Q: The target is a DUF1292 domain-containing protein from Tissierellia: MPEKHIFYDALGNEIEFVVKAKFNFDDQEYVALLPAKEIDALTYILKIEMNDDGEEVLVHVDDEELEEATDIYEEIIKNHLQ

The starting minibinder is: DEIKNFKIEVDGEIYDVEVEISELNHKGRTFYVFTAYVEIEGEIYEGIFALTVPKKELEKAIRKSLYKWIKKIKKQLQ

The predicted pose of the binder on its target:
């Protein structure tokens, strides 16, 4: 079974994601998420950060950083499938 | 590719984790990619990870990743 992650939309509806991979580079930790219930869904890459309470939170990655993180994710998945 | 078994203690319970480790070189960086398998409450979980740490620090970093992973799964089951 895959690890899951739950977001809540503005109306309080639960949106479930499957965690595809977790990876680190340049002292940043990333997670790749796939929506569990959407047909033809795209994989989202977010950054994991620690908030002031010591809890992990997911934050958006800017476009330049996302391009590099996506390249790394694709190489990891390609390696896994070989 | 290398297969190792780790014992990870989370909340007083010991979990046996099977880990398959490989190296990936991407644009001059070495990534240690590993796939982990653990049984928790009768279900088998799979996780895919990659780390950019020196090889000397790899085992410690894997253990940290596995601890966080198992702890998150257990929280979601409660």
């Amino acid at each position: 079974m895959p690890e899951k992650h739950i977001f809540y939309d503005a109306l309080g509806n639960e949106i479930e994601f499957v965690v595809k991979a977790k990876f680190n580079f340049d002292d940043q930790e990333y997670v790749a998420l796939l929506p569990a219930k959407e047909i033809d869904a795209l994989t989202y890459i977010l950054k994991i950060e620690m908030n002031d309470d010591g809890e992990e939170v997911l934050v958006h990655v800017d476009d330049e950083e996302l391009e590099e993180a996506t390249d790394i994710y694709e190489e990891i998945i390609k390696n896994h499938l070989q | 590719d290398e297969i190792k078994n780790f014992k990870i203690e989370v909340d007083g319970e010991i979990y046996d984790v099977e880990v398959e480790i490989s190296e990936l070189n991407h644009k001059g960086r070495t990534f240690y990619v590993f796939t982990a398998y653990v049984e928790i409450e009768g279900e088998i979980y799979e996780g895919i990870f990659a780390l950019t740490v020196p090889k000397k620090e790899l085992e410690k970093a894997i253990r940290k990743s596995l601890y966080k992973w198992i702890k998150k799964i257990k929280k979601q089951l409660q």

Where do they meet?

A: The binder's fourth strand pairs with the target's backbone at Met1, Lys22 and Asn24, while its second and third strands face the target's helical stretch from Glu68 to His80. Every structure and outcome here reflects a computed view of the interface rather than a laboratory measurement.

Q: Binder Tyr45, on the fourth strand, rests against target Met1. What does mutating tyrosine 45 to isoleucine do?

A: Predicted affinity holds steady, so the starting design remains the current lead. Isoleucine also touches Met1, which may make it an adequate substitute.

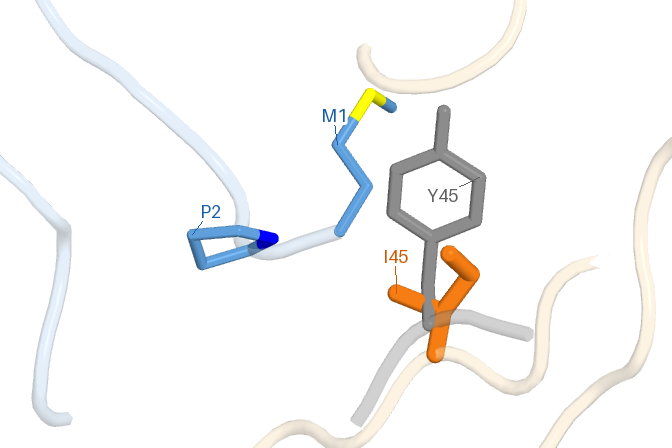
Tyrosine 45 to isoleucine, with the old side chain gray, the new one orange, and target Met1 and Pro2 blue. Dashes in these pictures mark polar contacts in a single prediction; the text counts only contacts that most of the models share.

Q: Binder Ala50 bonds to the backbone of target Lys22 and Asn24 and touches Phe23 and Ile76. What about alanine 50 to threonine?

A: The mutant ranks far lower, with no reliable placement on the target. A branched side chain probably crowds the paired strands.

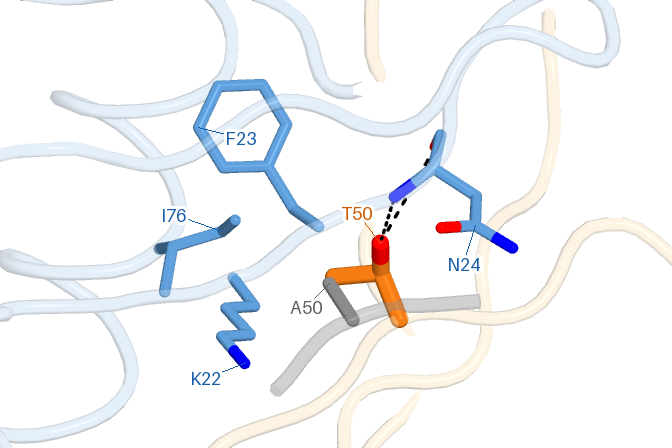
Alanine 50 to threonine, near target Phe23 and Ile76.

Q: Binder Leu24 touches target Glu75 and Ile76, and binder Arg29 forms salt bridges with target Asp26 and Glu68. How do leucine 24 to tyrosine and arginine 29 to glutamine fare together?

A: The ranking hardly moves, and neither is kept. Tyrosine touches Ile76 and hydrogen-bonds to target His80, while glutamine meets target Phe25. New contacts may offset the lost salt bridges.

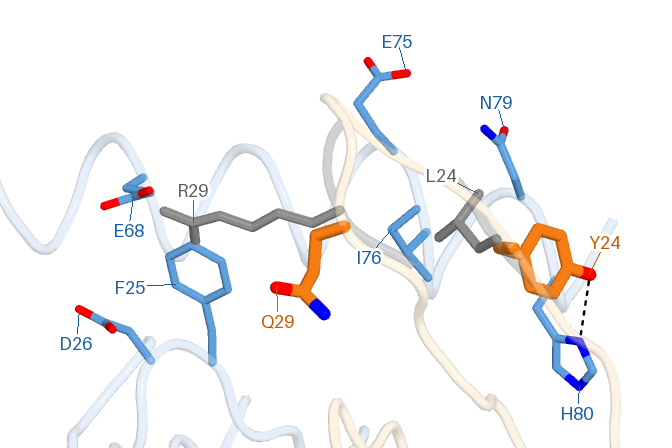
Leucine 24 to tyrosine and arginine 29 to glutamine, near target Phe25, Ile76 and His80.

Q: Back beside target Met1, what about tyrosine 45 to tryptophan?

A: This ranks higher and becomes the current lead. The larger ring reaches target Pro2 as well as Met1, which may help in this design.

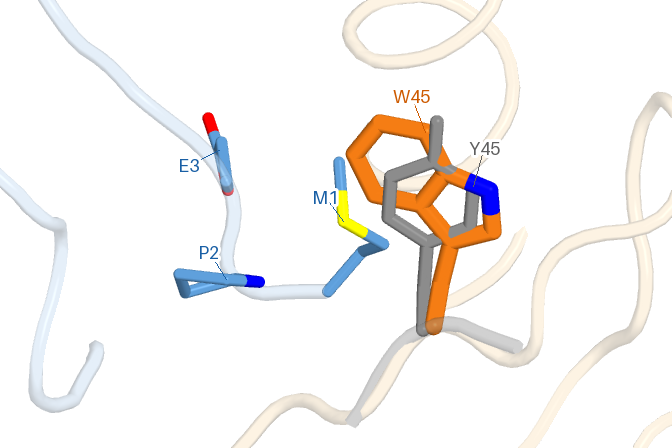
Tyrosine 45 to tryptophan, near target Met1 and Pro2.

Q: Binder Thr35, on the third strand, hydrogen-bonds to target His80. What if threonine 35 to valine accompanies tryptophan 45 to tyrosine?

A: Predicted affinity decreases sharply. Valine touches His80 but lacks the hydroxyl to bond with it, and tyrosine gives up target Pro2. The drop exceeds tryptophan's earlier gain, suggesting that the hydroxyl matters.

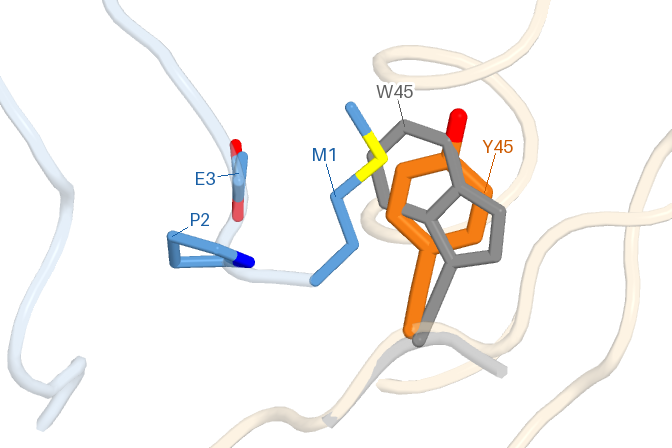
Tryptophan 45 to tyrosine, near target Met1 and Pro2.

Q: Binder Ile48, on the fourth strand, lies against target Ala21 and His80. And isoleucine 48 to leucine?

A: Predicted affinity increases, and the mutation is carried forward. Leucine keeps those contacts and adds target Ile76. Branching farther from the backbone seems to suit the space between the target's strand and helix.

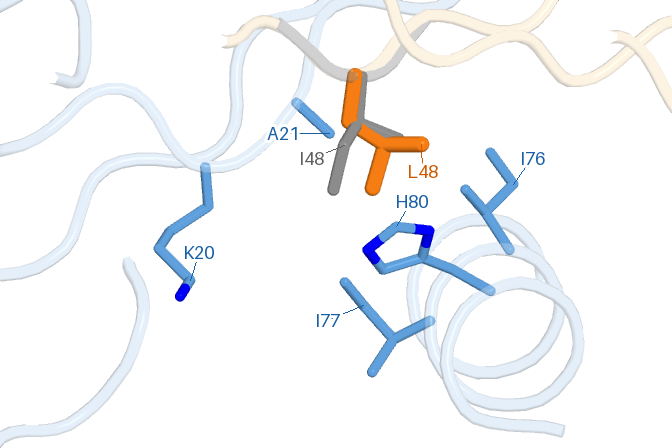
Isoleucine 48 to leucine, near target Ala21, Ile76 and His80.

Q: Binder Leu24 lies on that helix, and binder Lys27 forms a salt bridge with target Asp71. What about leucine 24 to tyrosine with lysine 27 to tyrosine?

A: The pair ranks lower. Tyr24 shifts to target Asn79, and Tyr27 only grazes Asp71. Losing the charge pair may contribute, but either mutation could be responsible.

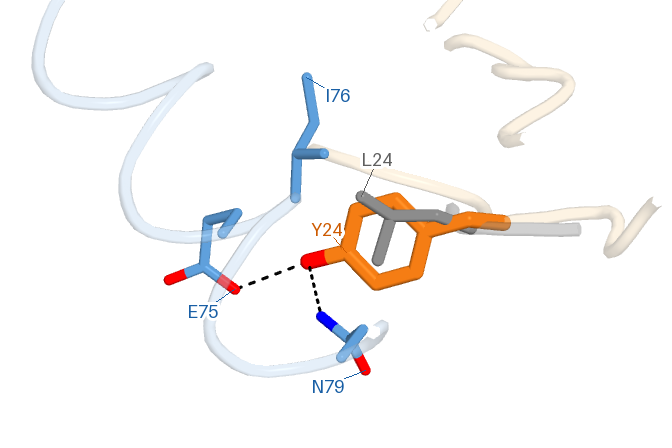
Leucine 24 to tyrosine, near target Glu75, Ile76 and Asn79.

Q: Binder Glu46 shares a backbone hydrogen bond with target Met1. What follows from glutamate 46 to methionine?

A: Predicted affinity decreases. The backbone bond survives, so the contacts do not explain the loss.

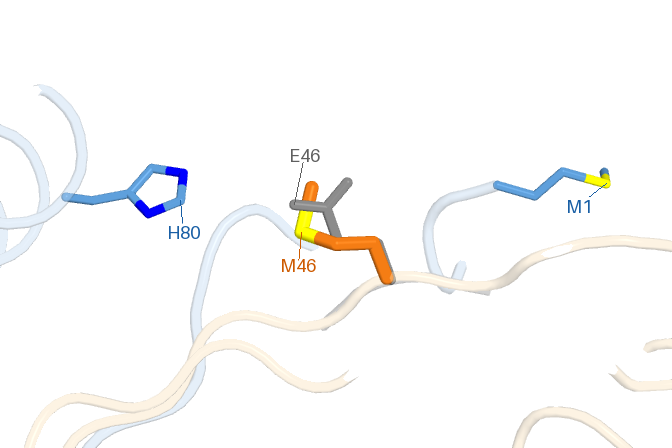
Glutamate 46 to methionine, near target Met1 and His80.

Q: Binder Glu43 touches target Met1, and binder Leu48 sits among target Ala21, Ile76 and His80. How about glutamate 43 to lysine with leucine 48 to alanine?

A: This mutant ranks far lower, and no dependable binding arrangement emerges. Alanine plausibly leaves a cavity, though the charge reversal could also hurt.

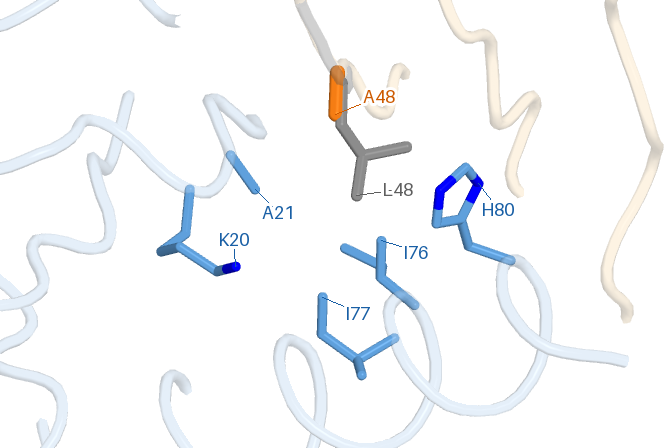
Leucine 48 to alanine, overlaid on the earlier design's pose near target Ala21, Ile76 and His80.

Q: With binder Leu24 on the target's helix and binder Trp45 on target Met1 and Pro2, what do leucine 24 to valine and tryptophan 45 to tyrosine do?

A: There is a large decrease in predicted affinity. Valine touches target Glu75 and Asn79 but misses Ile76, and tyrosine loses Pro2. Thinner packing at both sites may be the cause.

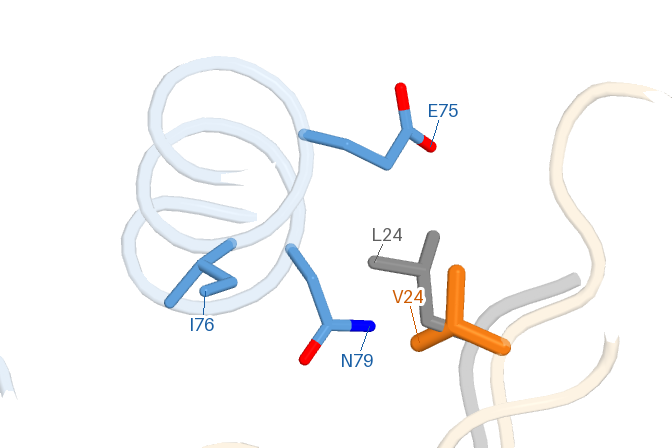
Leucine 24 to valine, near target Glu75, Ile76 and Asn79.

Q: And leucine 24 to phenylalanine alone, against target Glu75 and Ile76?

A: It ranks level with the current lead, so leucine stays. The ring keeps both contacts, apparently doing much the same job.

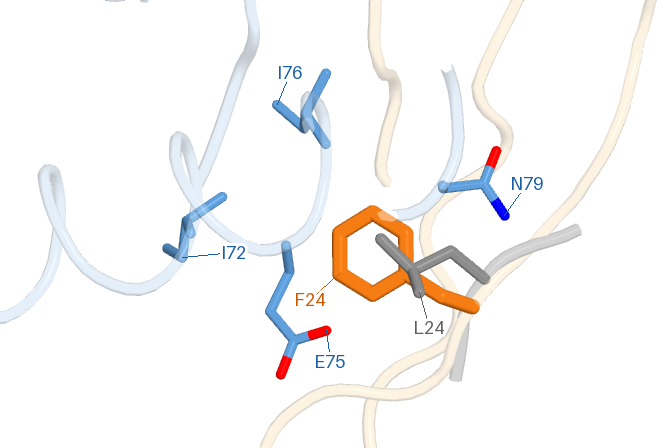
Leucine 24 to phenylalanine, near target Glu75 and Ile76.

Q: Binder Thr52, in a loop, hydrogen-bonds to target Asn24 through both backbone and side chain. What about threonine 52 to phenylalanine?

A: It ranks lower. The ring reaches target Phe25 and Ile72, but the side-chain bond disappears and binder Leu24 loses its helix contacts. The added packing probably cannot repay those losses.

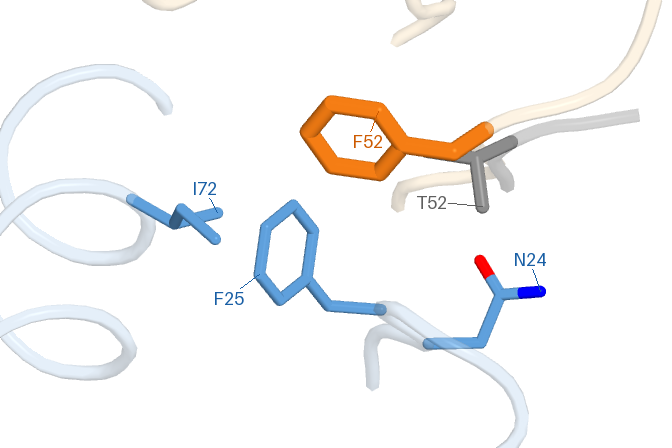
Threonine 52 to phenylalanine, near target Asn24, Phe25 and Ile72.

Q: On the binder's second strand, Val19 has no lasting target contact, while His26 hydrogen-bonds to target Asp71 and touches Glu75. What about valine 19 to alanine with histidine 26 to phenylalanine?

A: The mutant ranks higher, and both mutations enter the current lead. Phenylalanine lies across target Asp71, Ile72 and Glu75, while alanine makes no regular contact. Broader nonpolar packing is a plausible reason, though neither mutation is tested alone.

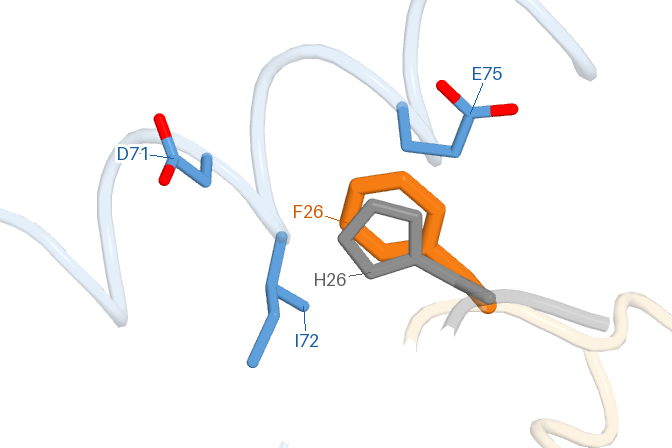
Histidine 26 to phenylalanine, near target Asp71, Ile72 and Glu75.

Q: Glu57, in the binder's helix, has no consistent partner on the target. What does glutamate 57 to lysine do?

A: Predicted affinity is essentially unchanged, and glutamate stays. Lysine finds no partner either, probably being too far away.

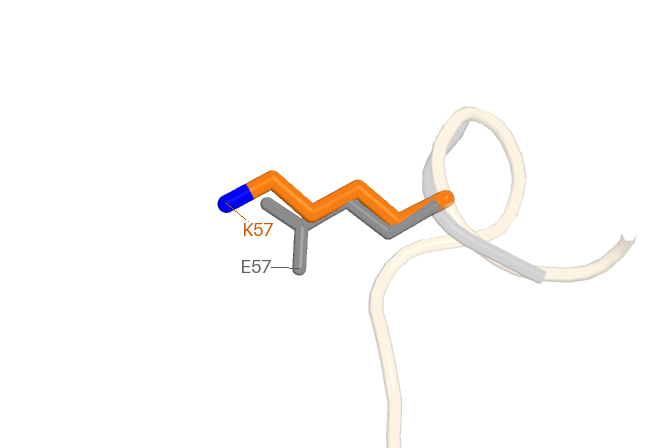
Glutamate 57 to lysine, with no target residue near enough to show.

Q: Binder Trp45 still covers target Met1 and Pro2. How does tryptophan 45 to valine fare?

A: It ranks about the same, and tryptophan is retained. Valine only brushes Met1, but the binder's helix gains contacts with target Pro2 and Glu3. These may compensate, so a large ring seems dispensable here.

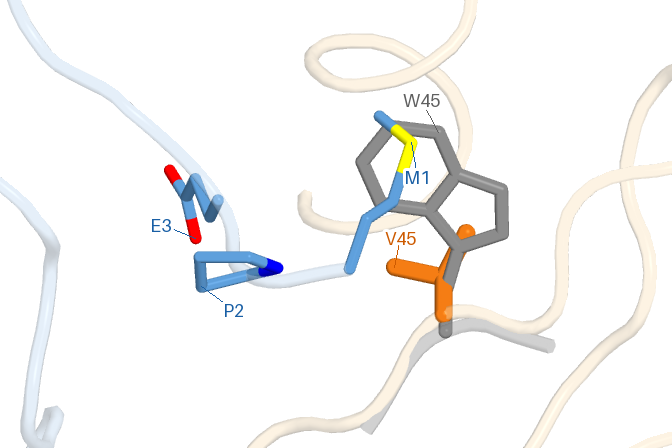
Tryptophan 45 to valine, near target Met1, Pro2 and Glu3.

Q: What about leucine 48 to phenylalanine, where leucine meets target Ala21, Ile76 and His80?

A: Predicted affinity decreases. The ring keeps Ala21 and His80 but loses Ile76, suggesting that shape matters more than bulk.

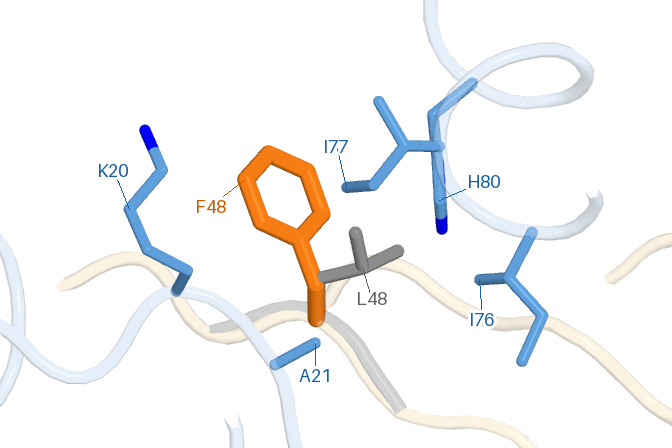
Leucine 48 to phenylalanine, near target Ala21, Ile76 and His80.

Q: Binder Phe26 spans target Asp71, Ile72 and Glu75. And phenylalanine 26 to tyrosine?

A: The two rank alike, so phenylalanine remains. Tyrosine gains a hydrogen bond to Asp71 and loses Ile72, perhaps an even trade.

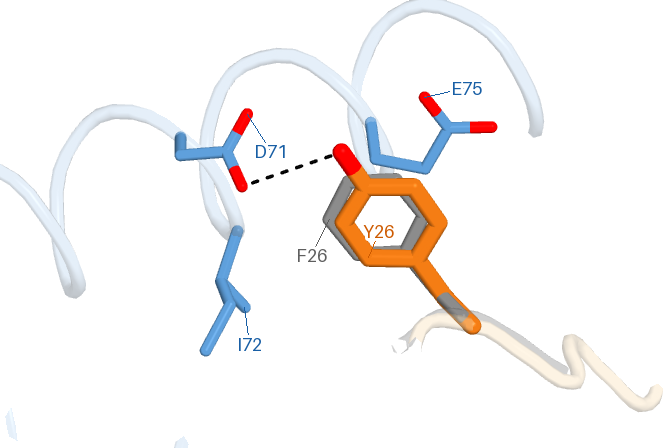
Phenylalanine 26 to tyrosine, near target Asp71, Ile72 and Glu75.

Q: Binder Thr52 bonds to target Asn24 and touches Phe25 in the current lead. What happens with threonine 52 to arginine?

A: The mutant ranks far lower, and its position on the target is uncertain. A long, charged side chain probably cannot reproduce threonine's short-range hydrogen bonds.

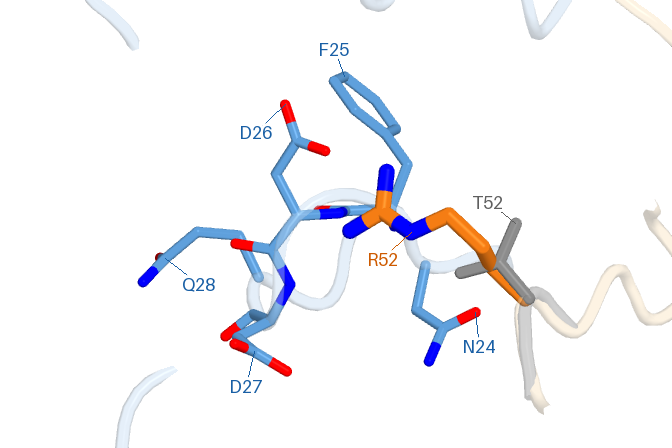
Threonine 52 to arginine, overlaid on the earlier design's pose near target Asn24, Phe25 and Asp26.

Q: Which design comes out best overall?

A: It combines valine 19 to alanine, histidine 26 to phenylalanine, tyrosine 45 to tryptophan and isoleucine 48 to leucine. It ranks far higher than the start, with a confidently predicted interface.

Its sequence is: DEIKNFKIEVDGEIYDVEAEISELNFKGRTFYVFTAYVEIEGEIWEGLFALTVPKKELEKAIRKSLYKWIKKIKKQLQ

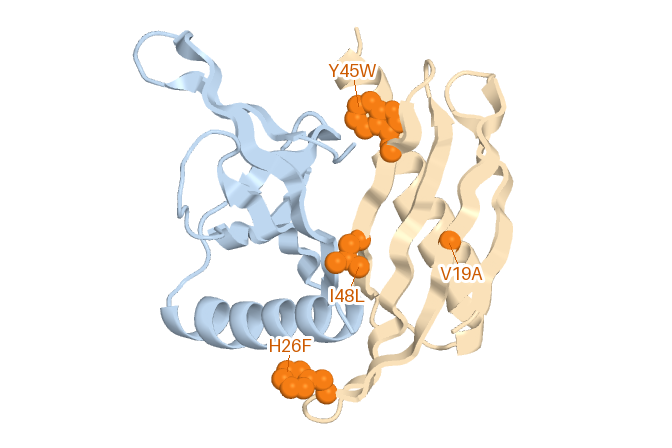
The final complex, with the target pale blue, the binder pale orange and the changed side chains as orange spheres.

Q: What does this target want from a binder?

A: The predictions favor a strand paired with target Lys22 and Asn24, carrying leucine at binder position 48 to reach target Ile76 and a small alanine at position 50. They favor threonines at binder positions 35 and 52, bonding to target His80 and Asn24 respectively. Against the target's helix, leucine or phenylalanine suits binder position 24, and phenylalanine or tyrosine suits 26. Position 45 is more forgiving, though tryptophan outranks tyrosine.

They disfavor threonine at binder position 50, bulky replacements at 52, phenylalanine at 48 and methionine at 46. Shrinking 24 or 48, or removing the hydroxyl at 35, also looks risky, although that evidence comes from paired mutations.